Scientist: How does the starting nanobody sit on its target, a lipocalin-like domain-containing protein?

Target: MKKHFIFLIVITLFSSAYSLESTTEGAGSIVNTWIWEKSIGSGANPYTVTPKTIGFTKKVIFTPEGKVITYKNNVEIRVSNYQIEKGLGFLDQAEHDLITFEGKTYIIENLDNQNLTIVSNNTDPVRTIYKR

Starting nanobody: QVQLVESGGGLVQAGGSLRLSCAASGSISNIIQMGWYRQAPGKQREVVATSTRGSPPYYADSVKGRFTISRDNDKNTVDLQMNNLKPEDTADYYCRAKEFGDSLSTTAYWGQGTQVTVSS

Here is the predicted structure of the unmutated complex.
């Protein structure tokens, strides 16, 4: 009587939800005060928006408690939640750290102690550059 | 919210001209780009021309020298003058506007489209 060995292949799925803060910690943390410098639209007709060209300033503060505090012209206008998780870039289908706040999702393109660059994760990406 | 109303499409002979117009209603001060896109049957929608604040107009290579985009700051309109029309210009033409919000992202608005047919 021969015993049949069933070889069970266990496919382990690595959840990206646990690595939010560690995957972006090259030289900085999202928990900081960030001052908007400019936003850049790409595609066939690229453009640049700055506080000077649009007529307002913006600052955001991400807190350890998962809140984002938004200032326009140095006036607090909104307090909302943010989340960071791994996910796919809409256009490149590659894995990125994604931040969601104010109802929109962004790829974290650069994060260090002085710089935050996020790119809207949609069909019409806008690259937004913040400074500390 | 921005609403876009298009006009000026129709049937024209090859070599002829048409002028498309698009009027934006709502808060126009936040609109950083207005433009024209087109979609021919069985093809993907493509950009034709765009007018962006602080930049020169953009034209697709296929329409350069024949089409002219212009924006009327007083009326919040964008027009597309189409000269020397060719059968390959036959398509549905769509107005698009990009609003730049205080979230530092854009919202796109589309018109309903206007048909341009260029007969040979």
């Amino acid at each position: 009587m021969k015993k049949h060995f069933i070889f069970l292949i266990v496919i382990t799925l690595f959840s990206s939800a646990y690595s939010l803060e560690s995957t972006t910690e090259g030289a900085g943390s999202i928990v900081n005060t960030w001052i908007w410098e400019k936003s850049i639209g790409s595609g066939a007709n690229p453009y640049t928006v700055t506080p000077k060209t649009i007529g307002f300033t913006k600052k955001v503060i991400f807190t350890p408690e998962g809140k984002v505090i938004t200032y326009k012209n140095n006036v607090e206008i909104r307090v909302s939640n943010y989340q960071i998780e791994k996910g796919l870039g809409f256009l490149d289908q590659a894995e990125h750290d994604l931040i969601t706040f104010e109802g929109k999702t962004y790829i974290i393109e650069n994060l260090d102690n002085q710089n935050l660059t996020i790119v809207s994760n949609n069909t019409d990406p806008v690259r937004t550059i913040y400074k500390r | 919210q921005v609403q876009l109303v298009e006009s000026g499409g129709g049937l024209v002979q090859a070599g002829g001209s048409l002028r498309l117009s698009c009027a934006a209603s709502g808060s126009i001060s936040n609109i950083i780009q207005m433009g024209w896109y087109r979609q021919a049957p069985g093809k993907q929608r493509e950009v034709v021309a765009t007018s962006t604040r602080g930049s020169p107009p953009y034209y697709a290579d296929s329409v350069k020298g024949r089409f002219t985009i212009s924006r009327d700051n007083d009326k919040n309109t964008v027009d597309l003058q189409m000269n020397n029309l060719k059968p390959e210009d036959t398509a549905d033409y769509y107005c698009r506007a990009k609003e730049f919000g205080d979230s530092l992202s854009t919202t796109a608005y589309w018109g309903q489209g206007t048909q341009v047919t260029v007969s040979s």

Colleague: All structures and binding effects here are computed, with nothing measured. Numbering is sequential along each chain and follows no antibody scheme.

CDR3 makes the broadest contact. Its F100 lies against target W36, S39, V49 and I54, and its L104 against target W36, F56, K58, T128 and Y130, mostly strand residues. Binder R96 and K98 form salt bridges with target D124, and binder D102 with target R78. CDR2 gathers around target loop residue N45, while I32 in CDR1 rests on target Y47 and V49.

Scientist: What does L to T at position 104 of the binder do?

Colleague: It is predicted to destabilize the complex. Threonine sits against target F101 and Y106, giving up leucine's contacts and the backbone hydrogen bond to target T128. A short polar side chain probably serves that largely aromatic site poorly, despite new hydrogen bonds elsewhere. The start remains our baseline, the design each new mutant is built on.

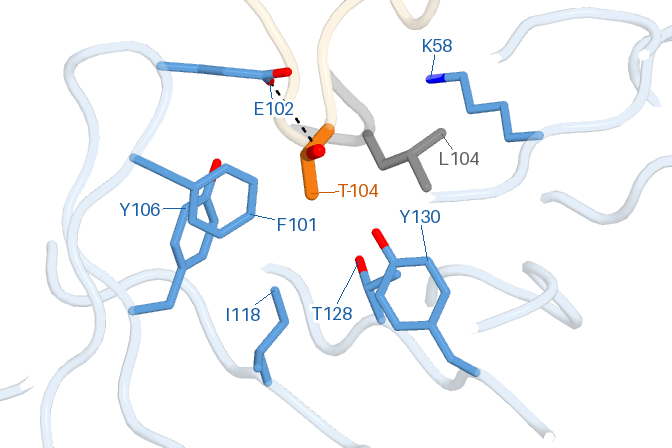
L to T at position 104, with the old side chain gray, the new one orange and target residues, including F101, Y106 and Y130, blue. Here and below, any dashes link polar atoms that lie close in one sampled model; the text goes by what most predictions agree on, which may be fewer bonds.

Scientist: And I to V at position 32, in CDR1?

Colleague: That is predicted to be tolerated, with no real gain, so isoleucine stays. The smaller valine keeps target Y47 but no longer reaches target V49, suggesting that this contact is dispensable.

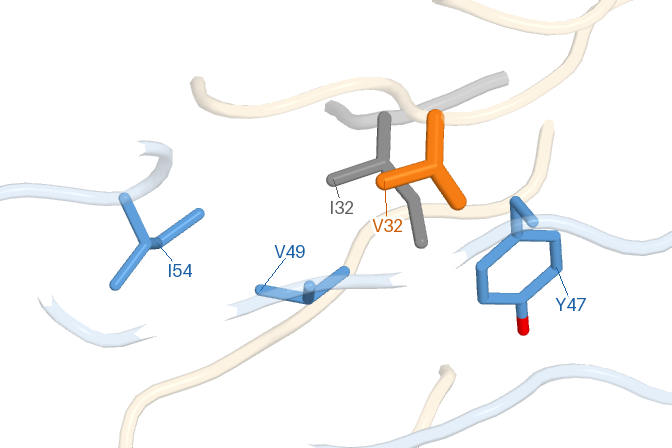
I to V at position 32, beside target Y47, V49 and I54.

Scientist: What about I to T at position 32, G to S at 101 and L to I at 104 together?

Colleague: This mutant is predicted to be severely damaging and is dropped. It cannot be placed reliably on the target, so there are no new contacts to explain the result or single out an edit.

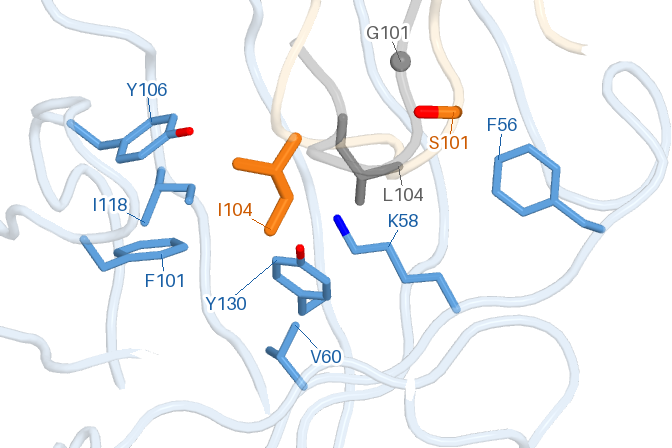
L to I at position 104 and G to S at 101, with target F56, K58 and Y130.

Scientist: How does S to T at position 105, in CDR3, fare?

Colleague: It is predicted to stabilize the complex and enters the baseline. Threonine keeps serine's contact with target K104 and adds target Y106, while binder S103 also settles against that lysine. The extra methyl group plausibly improves the fit on this strand, even though binder R96 loses its salt bridge and L104 its backbone hydrogen bond.

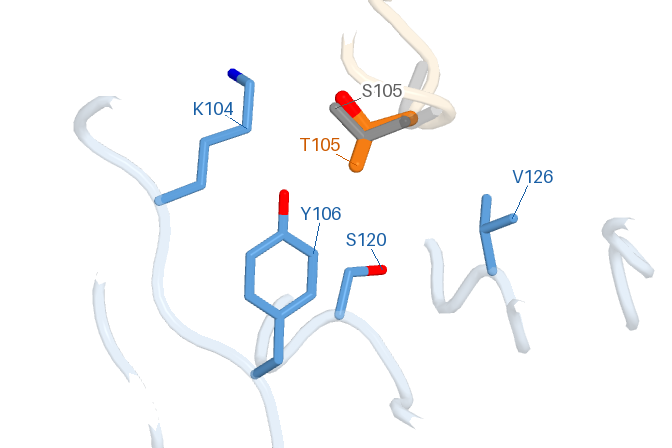
S to T at position 105, near target K104 and Y106.

Scientist: Suppose we take Q to E at position 33, S to I at 55 and K to R at 98.

Colleague: Predicted stability is essentially unchanged, and so the baseline holds. Binder residue 33 only grazes target N45 either way, while I55 now leans on it. Binder R98 preserves the salt bridge to target D124 and adds a hydrogen bond to the backbone of target S42, without net benefit.

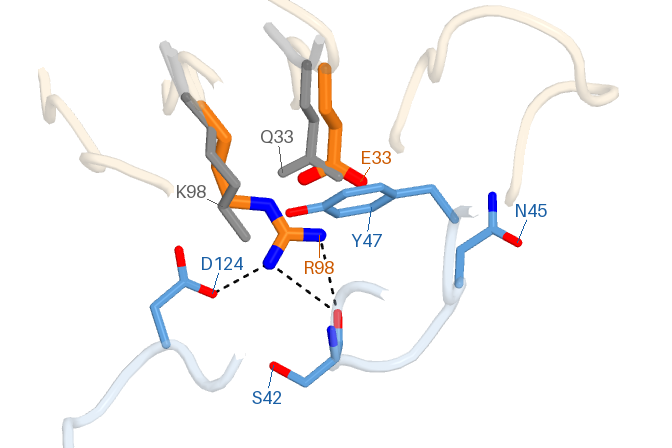
K to R at position 98 and Q to E at 33, with target S42, N45, Y47 and D124.

Scientist: What follows from F to L at position 100, S to V at 103 and T to R at 105?

Colleague: They are predicted to destabilize the complex greatly, and none is kept. Of phenylalanine's partners, leucine retains only target V49. Valine loses serine's contact with target K104, and arginine brings a positive charge beside that lysine, though it also reaches target S120. Losing the ring may matter, but the effects cannot be separated.

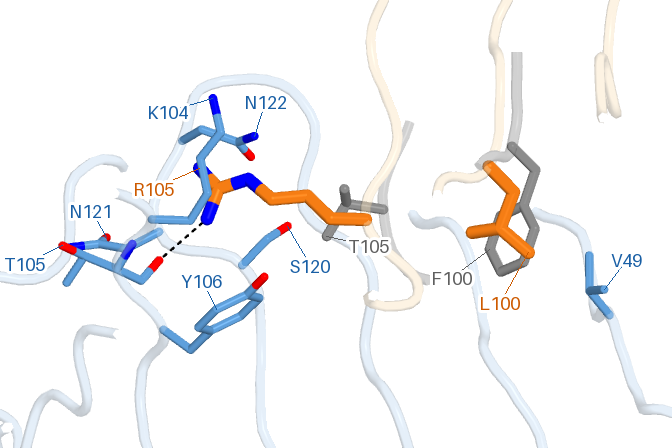
T to R at position 105 and F to L at 100, with target V49, K104, Y106 and S120.

Scientist: And T to S at position 52, R to I at 53 and D to E at 102?

Colleague: These are predicted to be advantageous, and all carry forward. In CDR2, S52 keeps the hydrogen bond to target N45 and adds one to its backbone, while I53 only skims the surface, where arginine had no stable contact. In CDR3, E102 keeps its backbone hydrogen bond to target K58 and pairs with target R78, whereas the baseline's aspartate pairs with target K72. Hydrogen bonds also appear from binder S55 to target P46 and binder S103 to target Y106. The gain may be shared across this polar network.

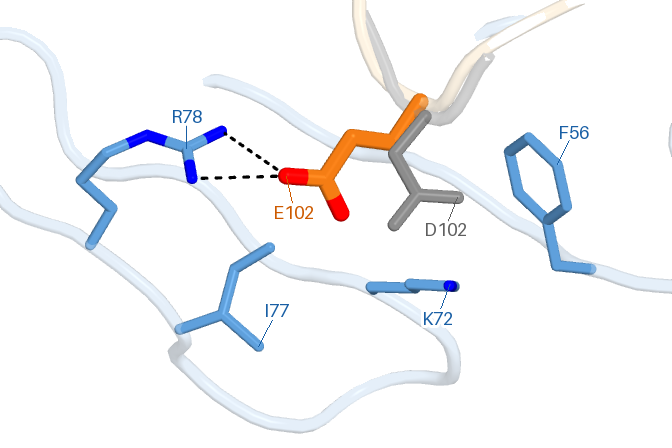
D to E at position 102, near target K72 and R78.

Scientist: What happens with G to F at position 101 and E to R at 102?

Colleague: The pair is predicted to be highly damaging and is discarded. Phenylalanine finds target F56, K58, K72 and I77, but the nanobody shifts and CDR2 loses hydrogen bonds to target N45 and P46. Arginine replaces the salt bridge to target R78 with a like charge, so repulsion probably contributes.

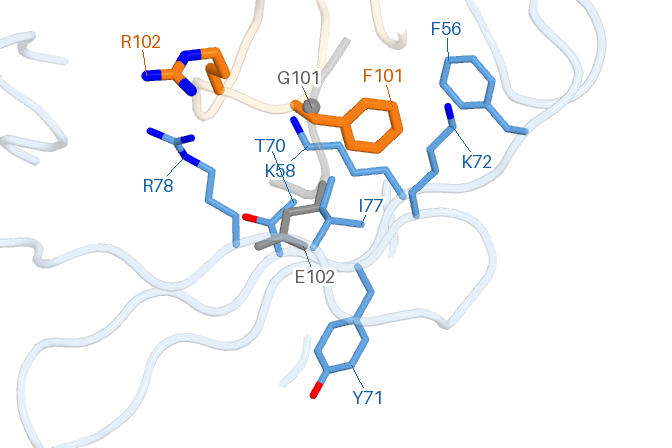
G to F at position 101 and E to R at 102, with the old binder laid onto the new pose near target F56, K72 and R78.

Scientist: And G to R at position 101 alone?

Colleague: It is predicted to be neutral, and glycine stays. Either residue merely brushes target F56, so the long, flexible arginine presumably finds room outside the interface.

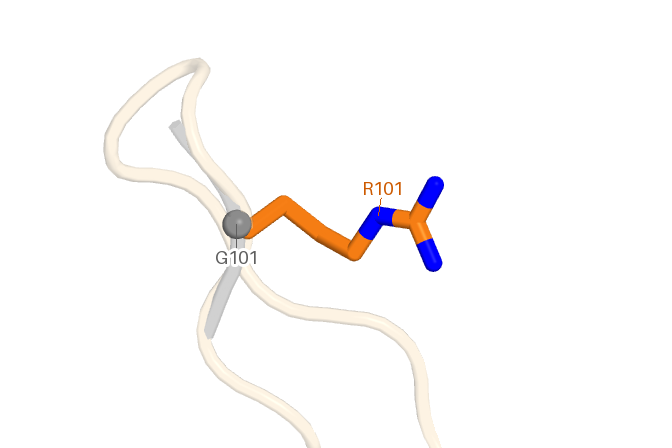
G to R at position 101, with no target residue close enough to draw.

Scientist: In CDR2, what about T to I at position 50 and S to V at 55?

Colleague: Together they are predicted to stabilize the complex, giving a new baseline. Both side chains surrender hydrogen bonds, to target N45 and P46 respectively, although isoleucine still rests on N45. Meanwhile, the backbone of binder P56 bonds to target N45, and binder S52 meets target Y47. The loop may simply seat better, with neither edit creditable alone.

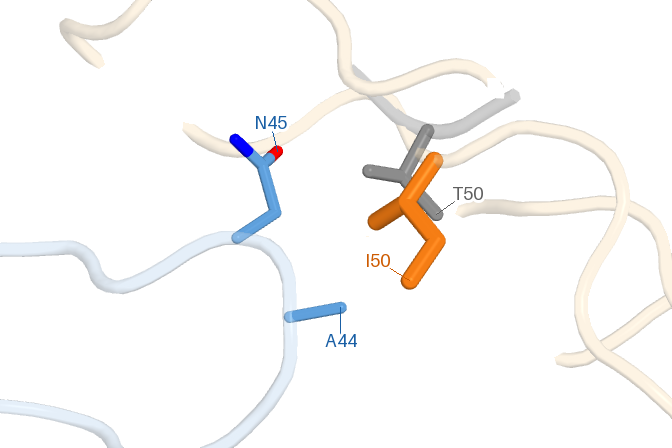
T to I at position 50, beside target A44 and N45.

Scientist: How about I to S at position 32, I to N at 53 and F to L at 100?

Colleague: That mutant is predicted to be damaging and is set aside. Serine adds a hydrogen bond to target Y47, and residue 53 stays peripheral. Leucine touches target V49 and V126 but loses W36, S39 and I54. Backbone hydrogen bonds from binder S52 and S103 also disappear. The missing ring is again a suspect.

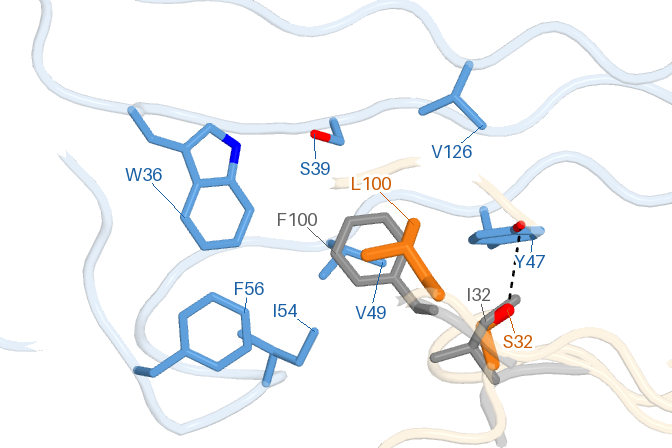
F to L at position 100 and I to S at 32, with target W36, Y47, V49 and I54.

Scientist: Consider S to D at position 52, T to K at 105 and T to Q at 106.

Colleague: A large destabilization is predicted, so the baseline stands. Aspartate loses serine's hydrogen bonds to target N45, and binder I50 and P56 let go of it too. Lysine trades contact with target Y106 for a place beside the like-charged target K104. Glutamine gains contacts with target Y47 and V126, apparently too little to compensate.

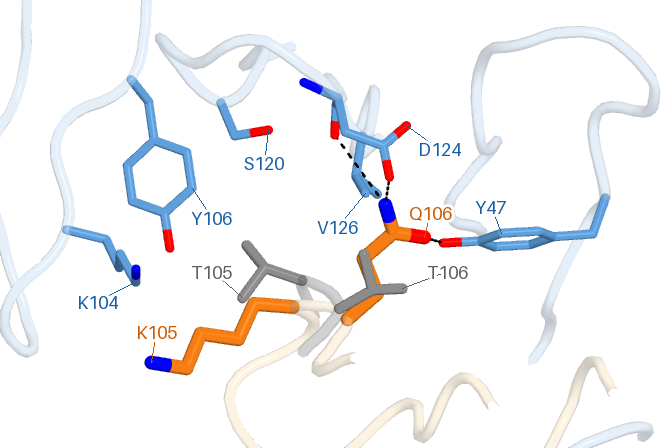
T to Q at position 106 and T to K at 105, with target Y47, K104 and D124.

Scientist: What of F to D at position 100, L to T at 104 and T to I at 105?

Colleague: They are predicted to destabilize the complex and are not retained. Aspartate pairs with target K58 but keeps only target I54 from the ring's site. Threonine leaves leucine's site and bonds to target E102, while isoleucine keeps target Y106 and adds target F101. The new polar contacts seem a poor exchange for buried hydrophobic surface.

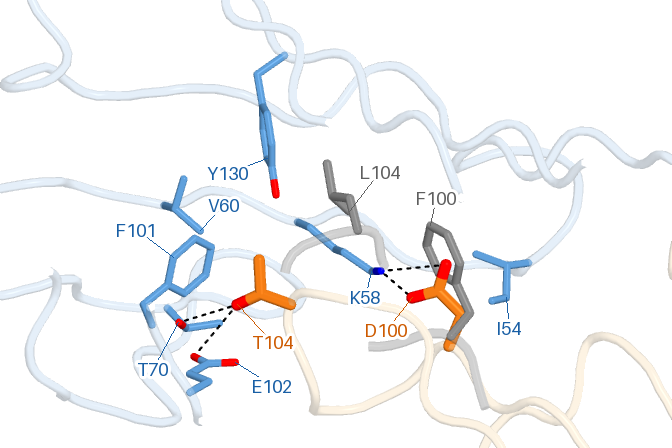
L to T at position 104 and F to D at 100, with the old binder laid onto the new pose near target I54, K58 and E102.

Scientist: And I to N at position 50, S to Y at 51 and F to V at 100?

Colleague: This combination is predicted to be very damaging, leaving the baseline in place. Asparagine still touches target N45, but tyrosine finds no lasting partner and binder S52 loses part of its hydrogen bonding. Valine reaches only target I54. Both CDR2 and CDR3 could account for the loss.

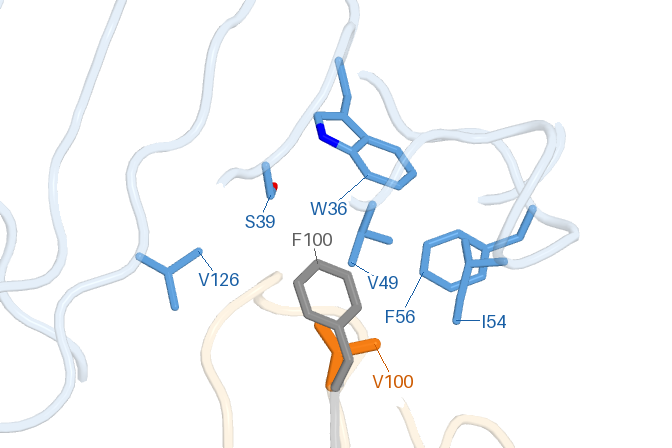
F to V at position 100, with target W36, S39, V49 and I54.

Scientist: What does going back from E to D at position 102 do?

Colleague: The reversal is predicted to destabilize the complex, so glutamate stays. Both acids form a salt bridge with target K72 and a backbone hydrogen bond to target K58, so their own contacts do not explain it. Binder S103 does lose its backbone bond to target Y106, hinting that the longer side chain lets the loop sit more favorably.

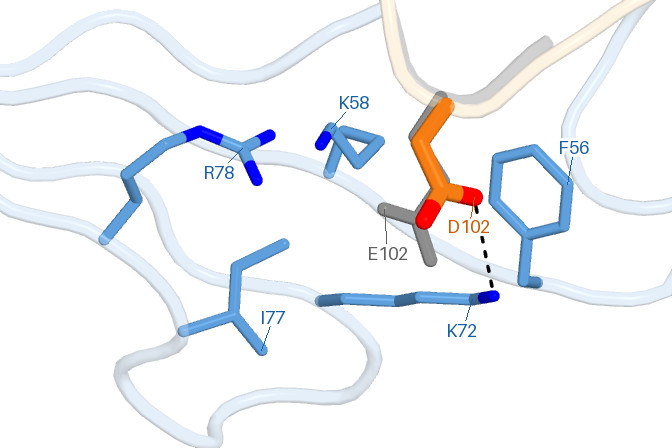
E to D at position 102, near target K58, K72 and R78.

Scientist: And F to P at position 100?

Colleague: It is predicted to be severely damaging and is rejected. Proline holds target I54 but loses W36, S39 and V49. This lone edit supports the importance of phenylalanine, although proline may also distort the CDR3 backbone.

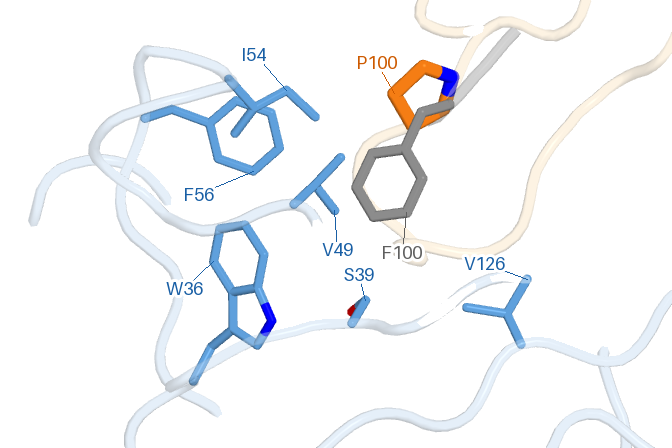
F to P at position 100, with target W36, S39, V49 and I54.

Scientist: What about I to S at position 53, Y to F at 58 and S to A at 103?

Colleague: They are predicted to be tolerated without improvement, and the baseline is kept. Residue 53 remains marginal, and phenylalanine covers target A44 and N45 as tyrosine does, suggesting that the hydroxyl is unnecessary. Alanine keeps target K104 but loses the backbone bond to target Y106, so that bond alone seems not to be decisive. Binder E102 switches its salt bridge from target K72 to K58.

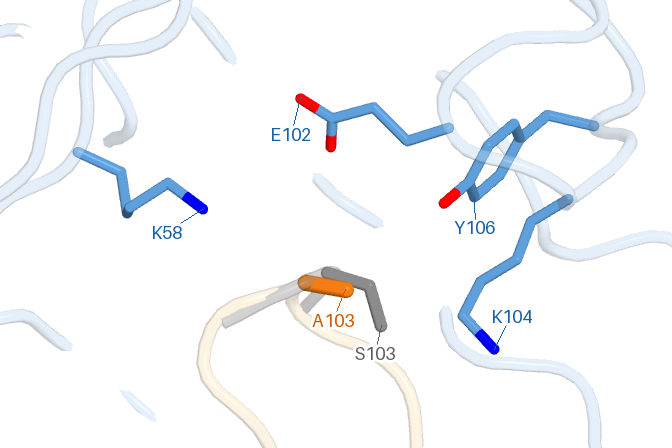
S to A at position 103, near target K58, K104 and Y106.

Scientist: Which design comes out best overall?

Colleague: The one carrying T to I at position 50, T to S at 52, R to I at 53, S to V at 55, D to E at 102 and S to T at 105. It is predicted to form a far more stable complex than the start, with a confidently modelled interface.

Final nanobody: QVQLVESGGGLVQAGGSLRLSCAASGSISNIIQMGWYRQAPGKQREVVAISSIGVPPYYADSVKGRFTISRDNDKNTVDLQMNNLKPEDTADYYCRAKEFGESLTTTAYWGQGTQVTVSS

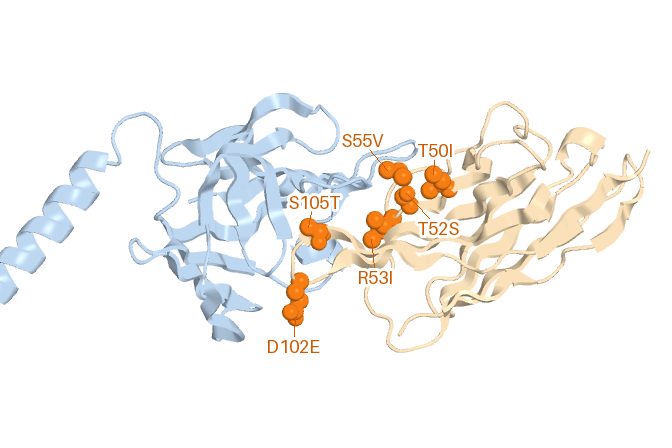
The whole final complex, with the target pale blue, the binder pale orange and side chains that differ from the start as orange spheres.

Scientist: So what does this target want from a binder?

Colleague: The predictions favor hydrophobic anchors in CDR3: phenylalanine at 100 against target W36, V49 and I54, and leucine at 104 among target W36, F56 and Y130. Around them, they favor glutamate at 102 facing target K58, K72 and R78, and threonine at 105 against target Y106. Either lysine or arginine at 98 can pair with target D124. In CDR2, the preferred combination has a small hydrogen-bonding serine at 52 holding target N45, with isoleucine at 50 and valine at 55.

Binder position 53 appears permissive, and 58 seems content with tyrosine or phenylalanine. The predictions argue against replacing either anchor. On the evidence of combined edits only, they also disfavor aspartate at 52 and positive charge at 102 or 105, where the target already presents basic side chains.